The target was a response regulator from Pedobacter, or possibly a single domain of it. The site was a surface formed largely by loops, bordered by helices and a strand, where exposed backbone and acidic side chains lay beside aromatic rings.

Target sequence: MPKHISSTPKIFILDDDHDILNSLTELFKSENFRVSSATDACNLYERLDEFGPDLLLLDVVLKVDNGNRICEELKADSRYSHIPIILMSAIYNFHRQTSSSPVFADDYIDKPFSNDEILEKVLTLLRQD

Starting design, a 64-residue minibinder: MSLISRLFLRFYRLHRSKFKGFSREDLEWMLEQLERKASSKKEFRAANYQVYQEAKKRKAARAQ

Predicted complex (target, then binder):
């Protein structure tokens, strides 16, 4: 699918639900992505430095972390601010965001979502133009 | 419309709640900063958060 991208795209997925991680990993590998994933944010910056993702899929509700806060931290850090981030969230959690907490995700997707929905959003953000 | 203008408009639409209380002047200032700092999607993403934070500080200083 991403044959117009100059190199193999790399996607990092952070979600504490193993079924979601497995399903997304299978999807993106079948689309010729390199995939790395984690269930928590332990050593996140180290993992990002080692893997060098072109895009991050980030669950908002994590066991001991908050995906909105992680997104804000990455966008505030000049080393990572260029990486497009898609926040994955249940609609209920999306309504709890406040205007005083600047979350600068590049896109959002509500759970549950189809393979086509998430793939389209990822490819849109990765297009160079 | 320029690439940066299109990216900013999309970002504004996606995050309208984060711009509550911003004037037209505030938004125009932000776009001007982004057009000076960025010419690509990657550069836009890298600059956008900082420019927003600066716009918030500038707005707060005017409200005194």
């Amino acid at each position: 699918m991403p044959k117009h991208i100059s190199s193999t795209p790399k996607i990092f997925i952070l979600d504490d639900d193993h079924d979601i991680l497995n399903s997304l990993t299978e999807l993106f590998k079948s689309e010729n992505f390199r995939v790395s994933s984690a269930t928590d944010a332990c050593n996140l910056y180290e993992r990002l430095d080692e893997f060098g993702p072109d895009l991050l899929l980030l669950d908002v509700v994590l066991k001991v972390d908050n995906g909105n806060r992680i997104c804000e931290e990455l966008k505030a850090d000049s080393r990572y601010s260029h990486i497009p981030i898609i926040l994955m969230s249940a609609i209920y959690n999306f309504h709890r965001q406040t205007s005083s907490s600047p979350v600068f995700a590049d896109d959002y997707i509500d759970k549950p979502f189809s393979n086509d929905e998430i793939l389209e959003k990822v490819l849109t953000l990765l297009r160079q133009d | 419309m320029s690439l940066i203008s299109r990216l900013f408009l999309r970002f504004y639409r996606l995050h309208r709640s984060k711009f509550k209380g911003f004037s037209r002047e505030d938004l125009e200032w932000m776009l001007e900063q982004l057009e000076r700092k960025a010419s690509s999607k990657k550069e836009f993403r890298a600059a956008n958060y900082q420019v927003y934070q600066e716009a918030k500080k500038r707005k707060a200083a005017r409200a005194q």

In the starting design, helix 1 of the binder (R10, F11, L14) and the following loop (H15, K18) met the target between T98 and Y108. Helix 3, from K41 to Y52, ran from the target's C-terminal end past H82 to E72 and F104. Every residue numbered above 64 belongs to the target. The structures and all effects on binding were computational predictions, not measurements.

## Variant 1: F11R/L14K

The paired change F11R/L14K in helix 1 was expected to reduce affinity. F11 had rested against target F104, and L14 against D106 and Y108; with both made cationic, no reliable pose emerged. Losing nonpolar surface was a plausible cause, but the two changes could not be judged separately.

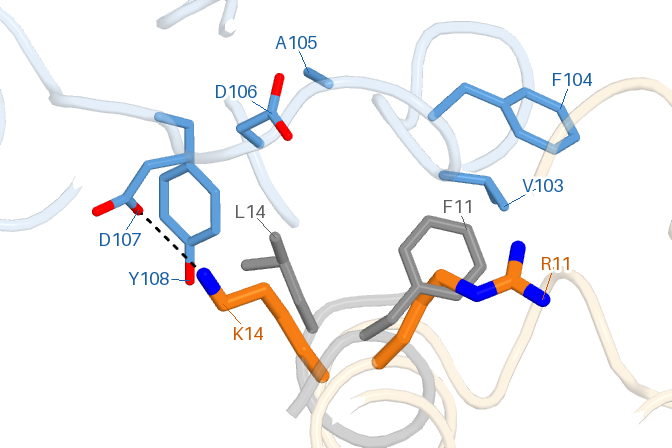
F11R/L14K near target F104, D106 and Y108, with old side chains gray, new ones orange and target residues blue. Here and below, any dashes link polar atoms that lie close in one sampled model; only those that persist from model to model count as bonds in the text.

## Variant 2: K18W

With K18W, the design was expected to be a much weaker binder. From the binder's loop, the lysine had hydrogen-bonded to the backbone of target T98 and S101 and lain against S101 and P102. The variant could not be placed with confidence, perhaps because a rigid indole was too bulky for this position.

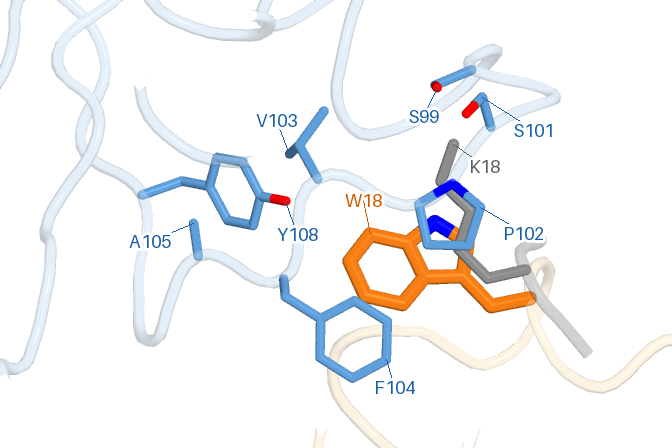
K18W beside target S101, P102, V103 and F104.

## Variant 3: L14F

L14F was predicted to lower affinity. The leucine had fitted against target D106 and Y108, whereas the phenylalanine version had no dependable binding pose. Since both residues are hydrophobic, size or shape probably mattered at this helix 1 position.

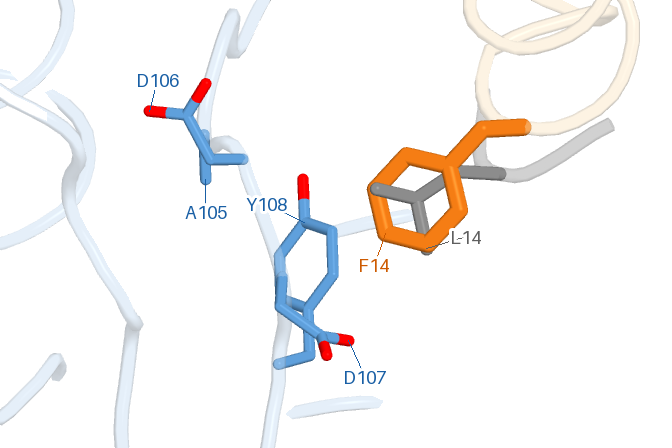
L14F beside target D106, D107 and Y108.

## Variant 4: K41A

K41A, in helix 3, was expected to enhance affinity greatly, and it became the working design. The lysine had hydrogen-bonded to the backbone of target T124 and R127; the alanine instead sat against Q128. Binder L7 also reached Q128, while target D129 gained a hydrogen bond from the K42 backbone and a salt bridge with R45. A small side chain apparently let the target's C-terminal residues settle against the binder, outweighing the lost bonds.

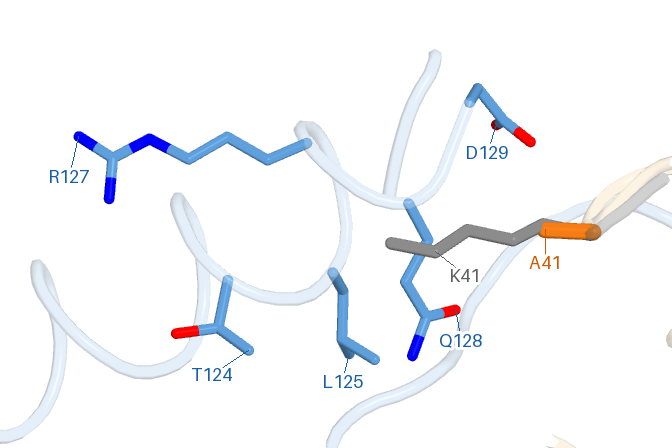
K41A near target T124, R127, Q128 and D129.

## Variant 5: R45Q

A large loss of affinity was predicted for R45Q in helix 3. Glutamine preserved the arginine's packing against target H82 and P84 and its hydrogen bond to Q128. It gave up the bond to the H82 backbone and the salt bridge with D129, and binder K42 also lost hold of D129. The shorter, neutral side chain seemed able to do only part of the arginine's job.

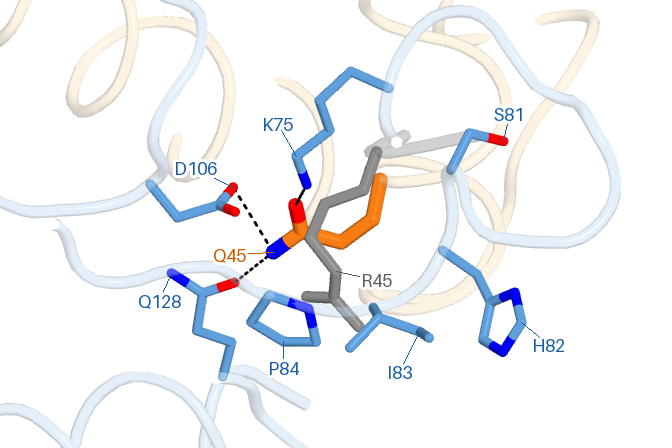
R45Q among target H82, P84, D106 and Q128.

## Variant 6: A41T

A41T was expected to make a far weaker binder than the working design. Threonine kept the packing against target Q128 and added hydrogen bonds to Q128 and D129, but its neighbours rearranged. Binder L7 left Q128, K42 lost its bond to D129, and R45 traded the H82 backbone for D106 and L125. The new polar contacts may have come at the cost of a better overall fit.

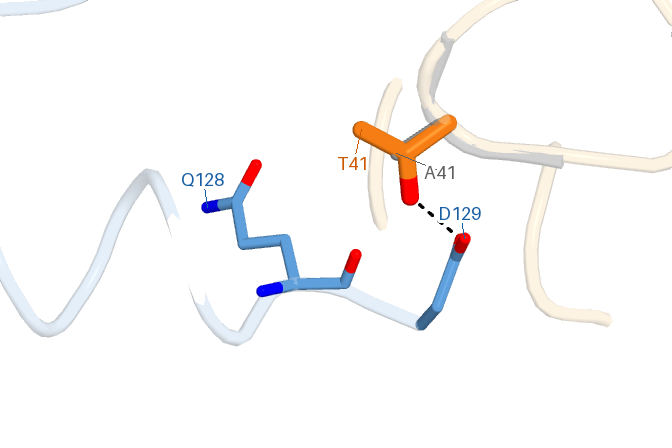
A41T beside target Q128 and D129.

## Variant 7: R45M

Predicted affinity fell sharply with R45M. Methionine resembles the arginine's aliphatic stem, which lay against target H82 and P84, but lacks the charged tip that engaged the H82 backbone, Q128 and D129. No trustworthy pose was found, suggesting that a flexible nonpolar chain was not enough here.

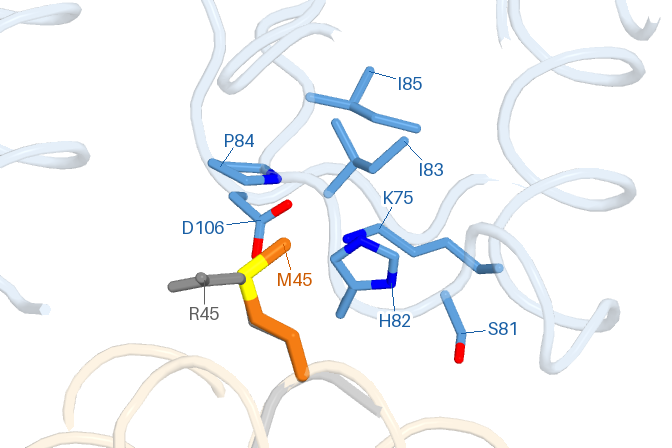
R45M laid onto the earlier design's pose, near target H82, P84 and D106.

## Variant 8: K18S/A41Y

Together, K18S/A41Y were expected to reduce affinity substantially. In the working design, K18 bonded to the backbone of target S101 and V103, whereas serine only grazed P102. Y41 hydrogen-bonded to target D106 and leaned on L125 and Q128, but the contacts from L7 to Q128 and K42 to D129 disappeared, as they had with threonine. Binder R45 also came near the like-charged target K75. Either change could have been responsible.

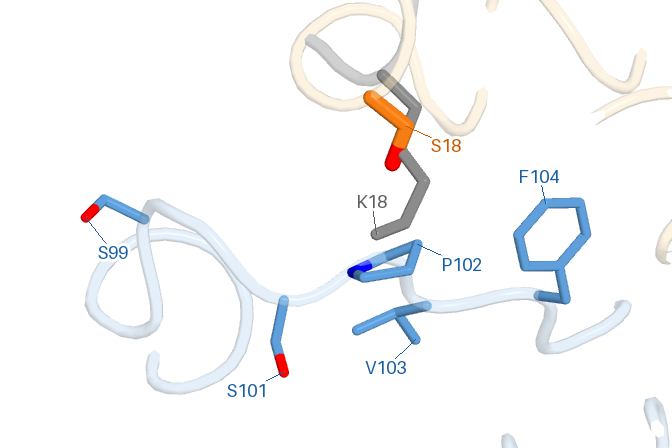
K18S near target S101, P102 and V103.

## Variant 9: K18M/R45Y

K18M/R45Y was expected to leave affinity about unchanged and was not carried forward. M18 exchanged the lysine's backbone hydrogen bonds for packing against target P102 and F104. Y45 lay against H82, P84 and D106 and bonded to the L125 backbone, without the salt bridge to D129. Elsewhere, binder L3 replaced L7 and A41 against Q128, while R6 reached the D129 backbone but approached the positive R127. Gains and losses may have cancelled.

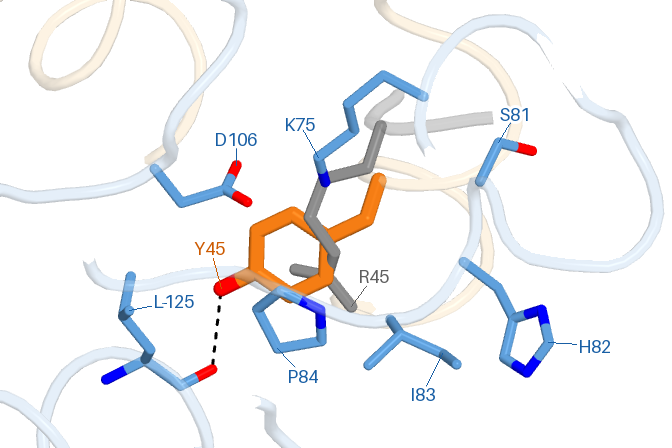
R45Y among target H82, P84, D106 and L125.

## Variant 10: L14R

The L14R variant was expected to be a much weaker binder. Arginine formed a salt bridge with target D107, but abandoned the leucine's packing against D106 and Y108 and brought its charge close to target K121. Binder R10 lost its bond to the D106 backbone, and H15 left F104 while gaining a bond to Y108. The salt bridge apparently could not repay the nearby repulsion and disturbed contacts.

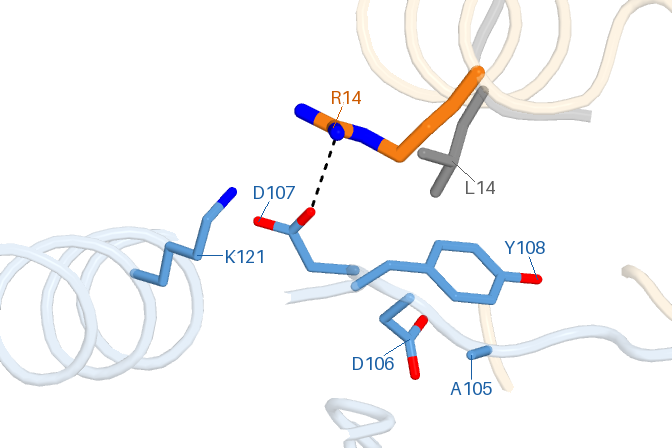
L14R near target D106, D107, Y108 and K121.

## Variant 11: R10Y

R10Y, in helix 1, was predicted to weaken binding. The arginine had both hydrogen-bonded to the backbone of target D106 and formed a salt bridge with D107. Tyrosine offered only a hydrogen bond to D107, and binder R45 moved close to target K75. This acidic stretch likely preferred a positively charged partner to a neutral hydroxyl.

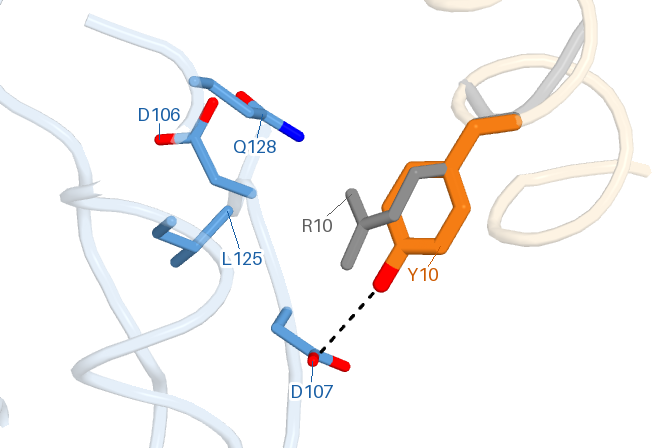
R10Y beside target D106 and D107.

## Variant 12: L7D

L7D was expected to reduce affinity considerably. From helix 1, the leucine had rested against target Q128, whereas aspartate found no lasting partner. Binder H15 regained a hydrogen bond to the V103 backbone, but that did not compensate. A short carboxylate was probably a poor substitute for nonpolar packing near the target's acidic C-terminus.

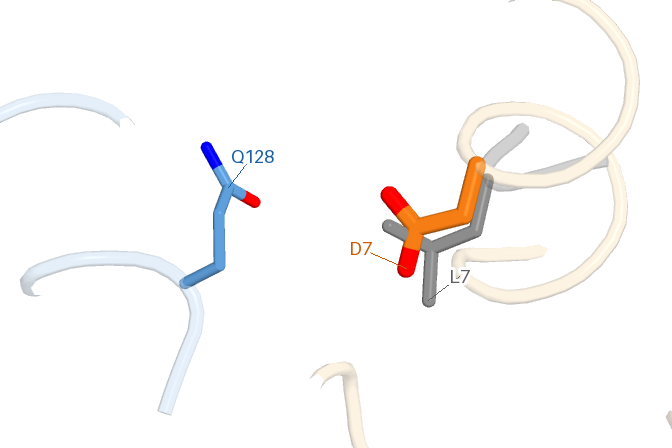
L7D beside target Q128.

## Variant 13: R45W

R45W gave a design expected to bind far more weakly. Where arginine had linked target H82 and P84 with Q128 and D129, the tryptophan variant had no convincing pose. The broad, uncharged indole may have been unable to match either the arginine's fit or its polar bonds.

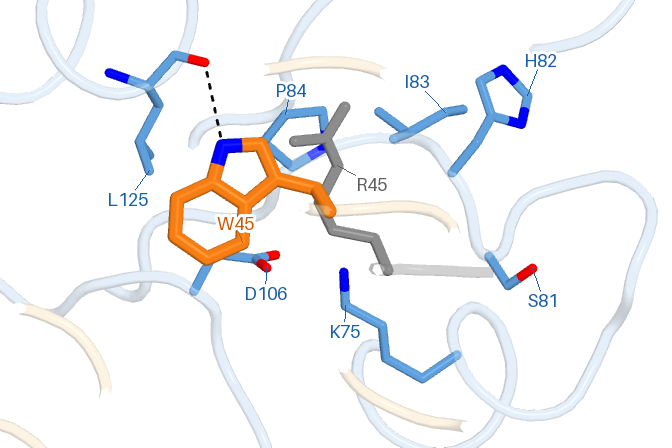
R45W among target K75, H82, P84 and D106.

## Variant 14: Q50R

Q50R was expected to enhance affinity and joined K41A in the working design. Neither glutamine nor arginine at this helix 3 position made a persistent contact with the target. The only contact gained was the bond from binder H15 to the backbone of target V103, which had also appeared with L7D, so the contacts did not readily explain the improvement.

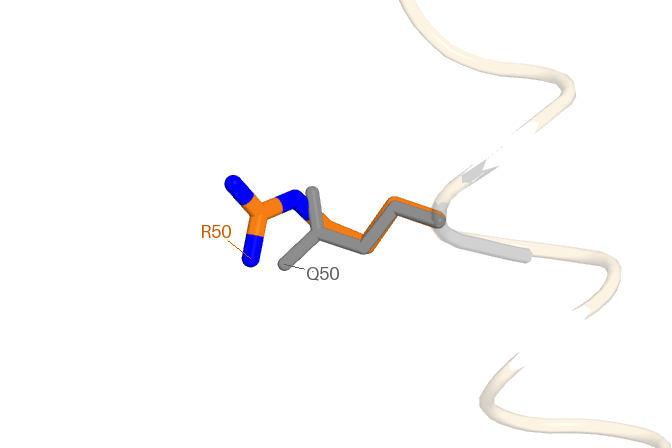
Q50R, with no target residue close enough to be drawn.

## Variant 15: L14I

L14I was predicted to cause a large drop in affinity from the new working design. Isoleucine stayed against target Y108 but no longer reached D106. Binder H15 lost its bond to V103, although N48 picked up contact with F104. Because the isomers differ only in branching, shape or isoleucine's lower helix propensity was the likely cause.

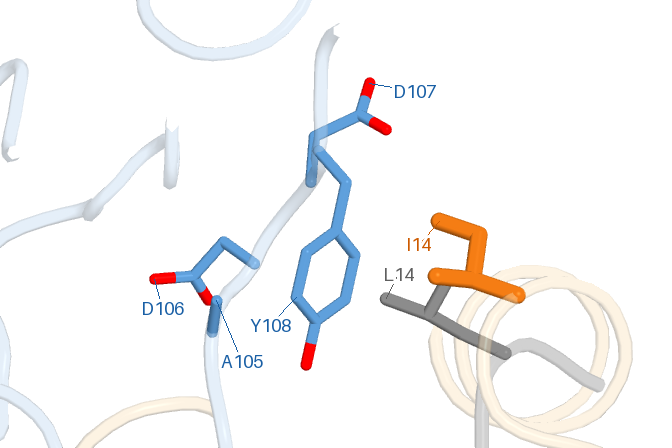
L14I near target A105, D106 and Y108.

## Variant 16: R45E

The charge reversal R45E was expected to reduce affinity severely. In this working design, arginine lay against target H82, P84 and D106 and bonded to Q128 and the H82 backbone, despite the nearby positive K75. Glutamate left the pose uncertain. Any attraction to K75 was presumably outweighed by lost hydrogen bonds and repulsion from D106.

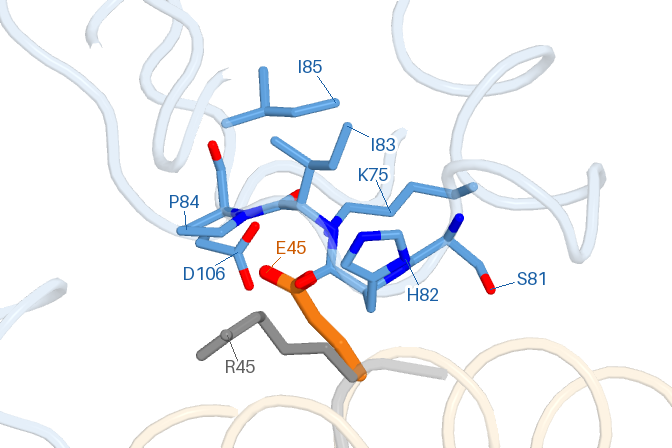
R45E laid onto the earlier design's pose, near target K75, H82 and D106.

## Variant 17: L3F/R10L

With L3F/R10L in helix 1, the design was expected to be a weaker binder. L3 had made no consistent contact, and phenylalanine merely brushed target Q128. L10 lost the arginine's interactions with D106 and D107 and formed nothing in their place. That loss echoed R10Y, although a contribution from L3F could not be excluded.

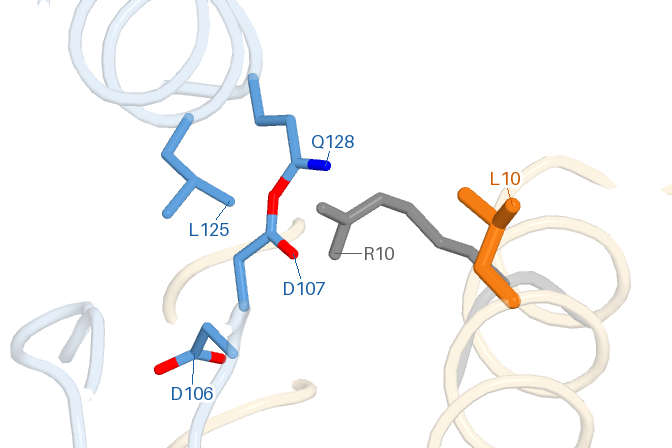
R10L near target D106, D107 and Q128.

## Variant 18: R45Y

On its own, R45Y was predicted to weaken binding greatly. Tyrosine retained packing against target H82, P84 and D106, but bonded to the L125 backbone in place of H82 and Q128. Binder L7 and A41 both left Q128, while R6 reached D129 and N48 reached F104. The contrast with the neutral K18M/R45Y suggested that M18 had offset a cost of the tyrosine, though that earlier variant also lacked Q50R.

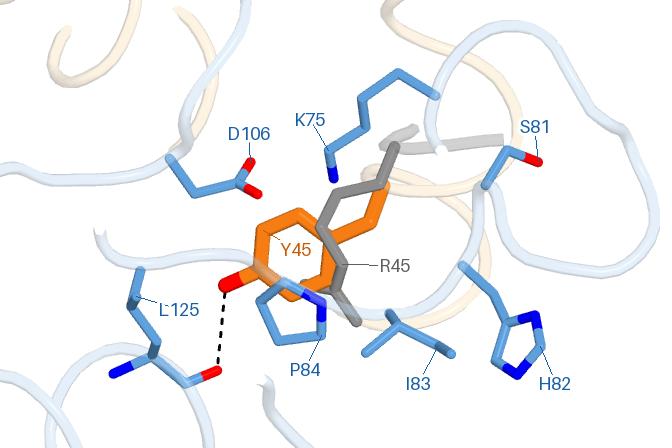
R45Y beside target H82, P84, D106 and L125.

## Variant 19: H15N/K18L

The loop changes H15N/K18L were expected to give a stronger binder, and both were kept. N15 preserved the histidine's bond to the backbone of target A105 and its packing against Y108, adding a hydrogen bond to Y108 while giving up V103 and F104. L18 lost the lysine's backbone bonds but still covered P102, V103 and F104. Binder L14 shifted from D106 and Y108 to D107, and N48 met F104. Leucine plausibly suited this nonpolar patch, but neither change was tested alone.

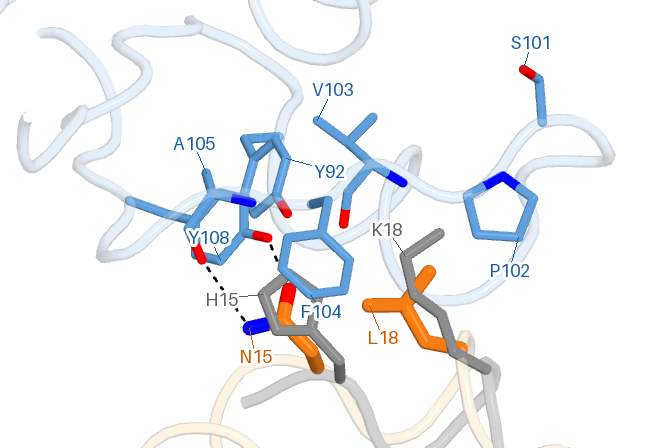
H15N/K18L near target P102, V103, F104, A105 and Y108.

## The final design

The best design was variant 19, carrying H15N/K18L/K41A/Q50R. It was expected to be a much stronger binder than the starting design, and its interface was predicted with confidence.

Final sequence: MSLISRLFLRFYRLNRSLFKGFSREDLEWMLEQLERKASSAKEFRAANYRVYQEAKKRKAARAQ

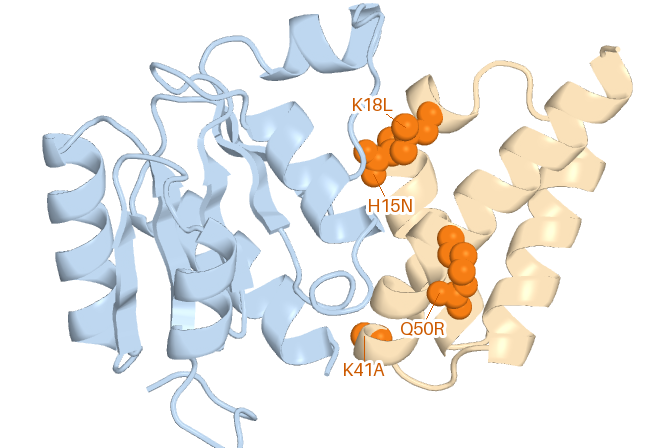
The whole final complex, with the target pale blue, the binder pale orange and side chains that differ from the start as orange spheres.

## What the target wanted from a binder

On helix 3, the predictions favored a small alanine at 41 against target Q128, and an arginine at 45 spanning H82, P84 and the C-terminal residues. Lysine and threonine at 41 fared much worse, as did every lone replacement of R45, whether polar, nonpolar, aromatic or acidic. Arginine at 50 helped without any steady contact.

On helix 1, they favored leucine at 7 against Q128, arginine at 10 for D106 and D107, and specifically leucine at 14, where aromatic, beta-branched and cationic replacements all lost ground. In the loop, the preferred pair was asparagine at 15, bonding to A105 and Y108, with leucine at 18 over P102 to F104. Binder F11, N48, Y49 and Y52 also gathered around target F104, with Y49 bonding to E72, while K42 and A46 lay against H82; none of these was tested individually.

The predictions argued against tryptophan at 18, against charge in place of the leucines at 7 and 14, and against adding a hydrogen bond or salt bridge at the expense of neighbouring contacts.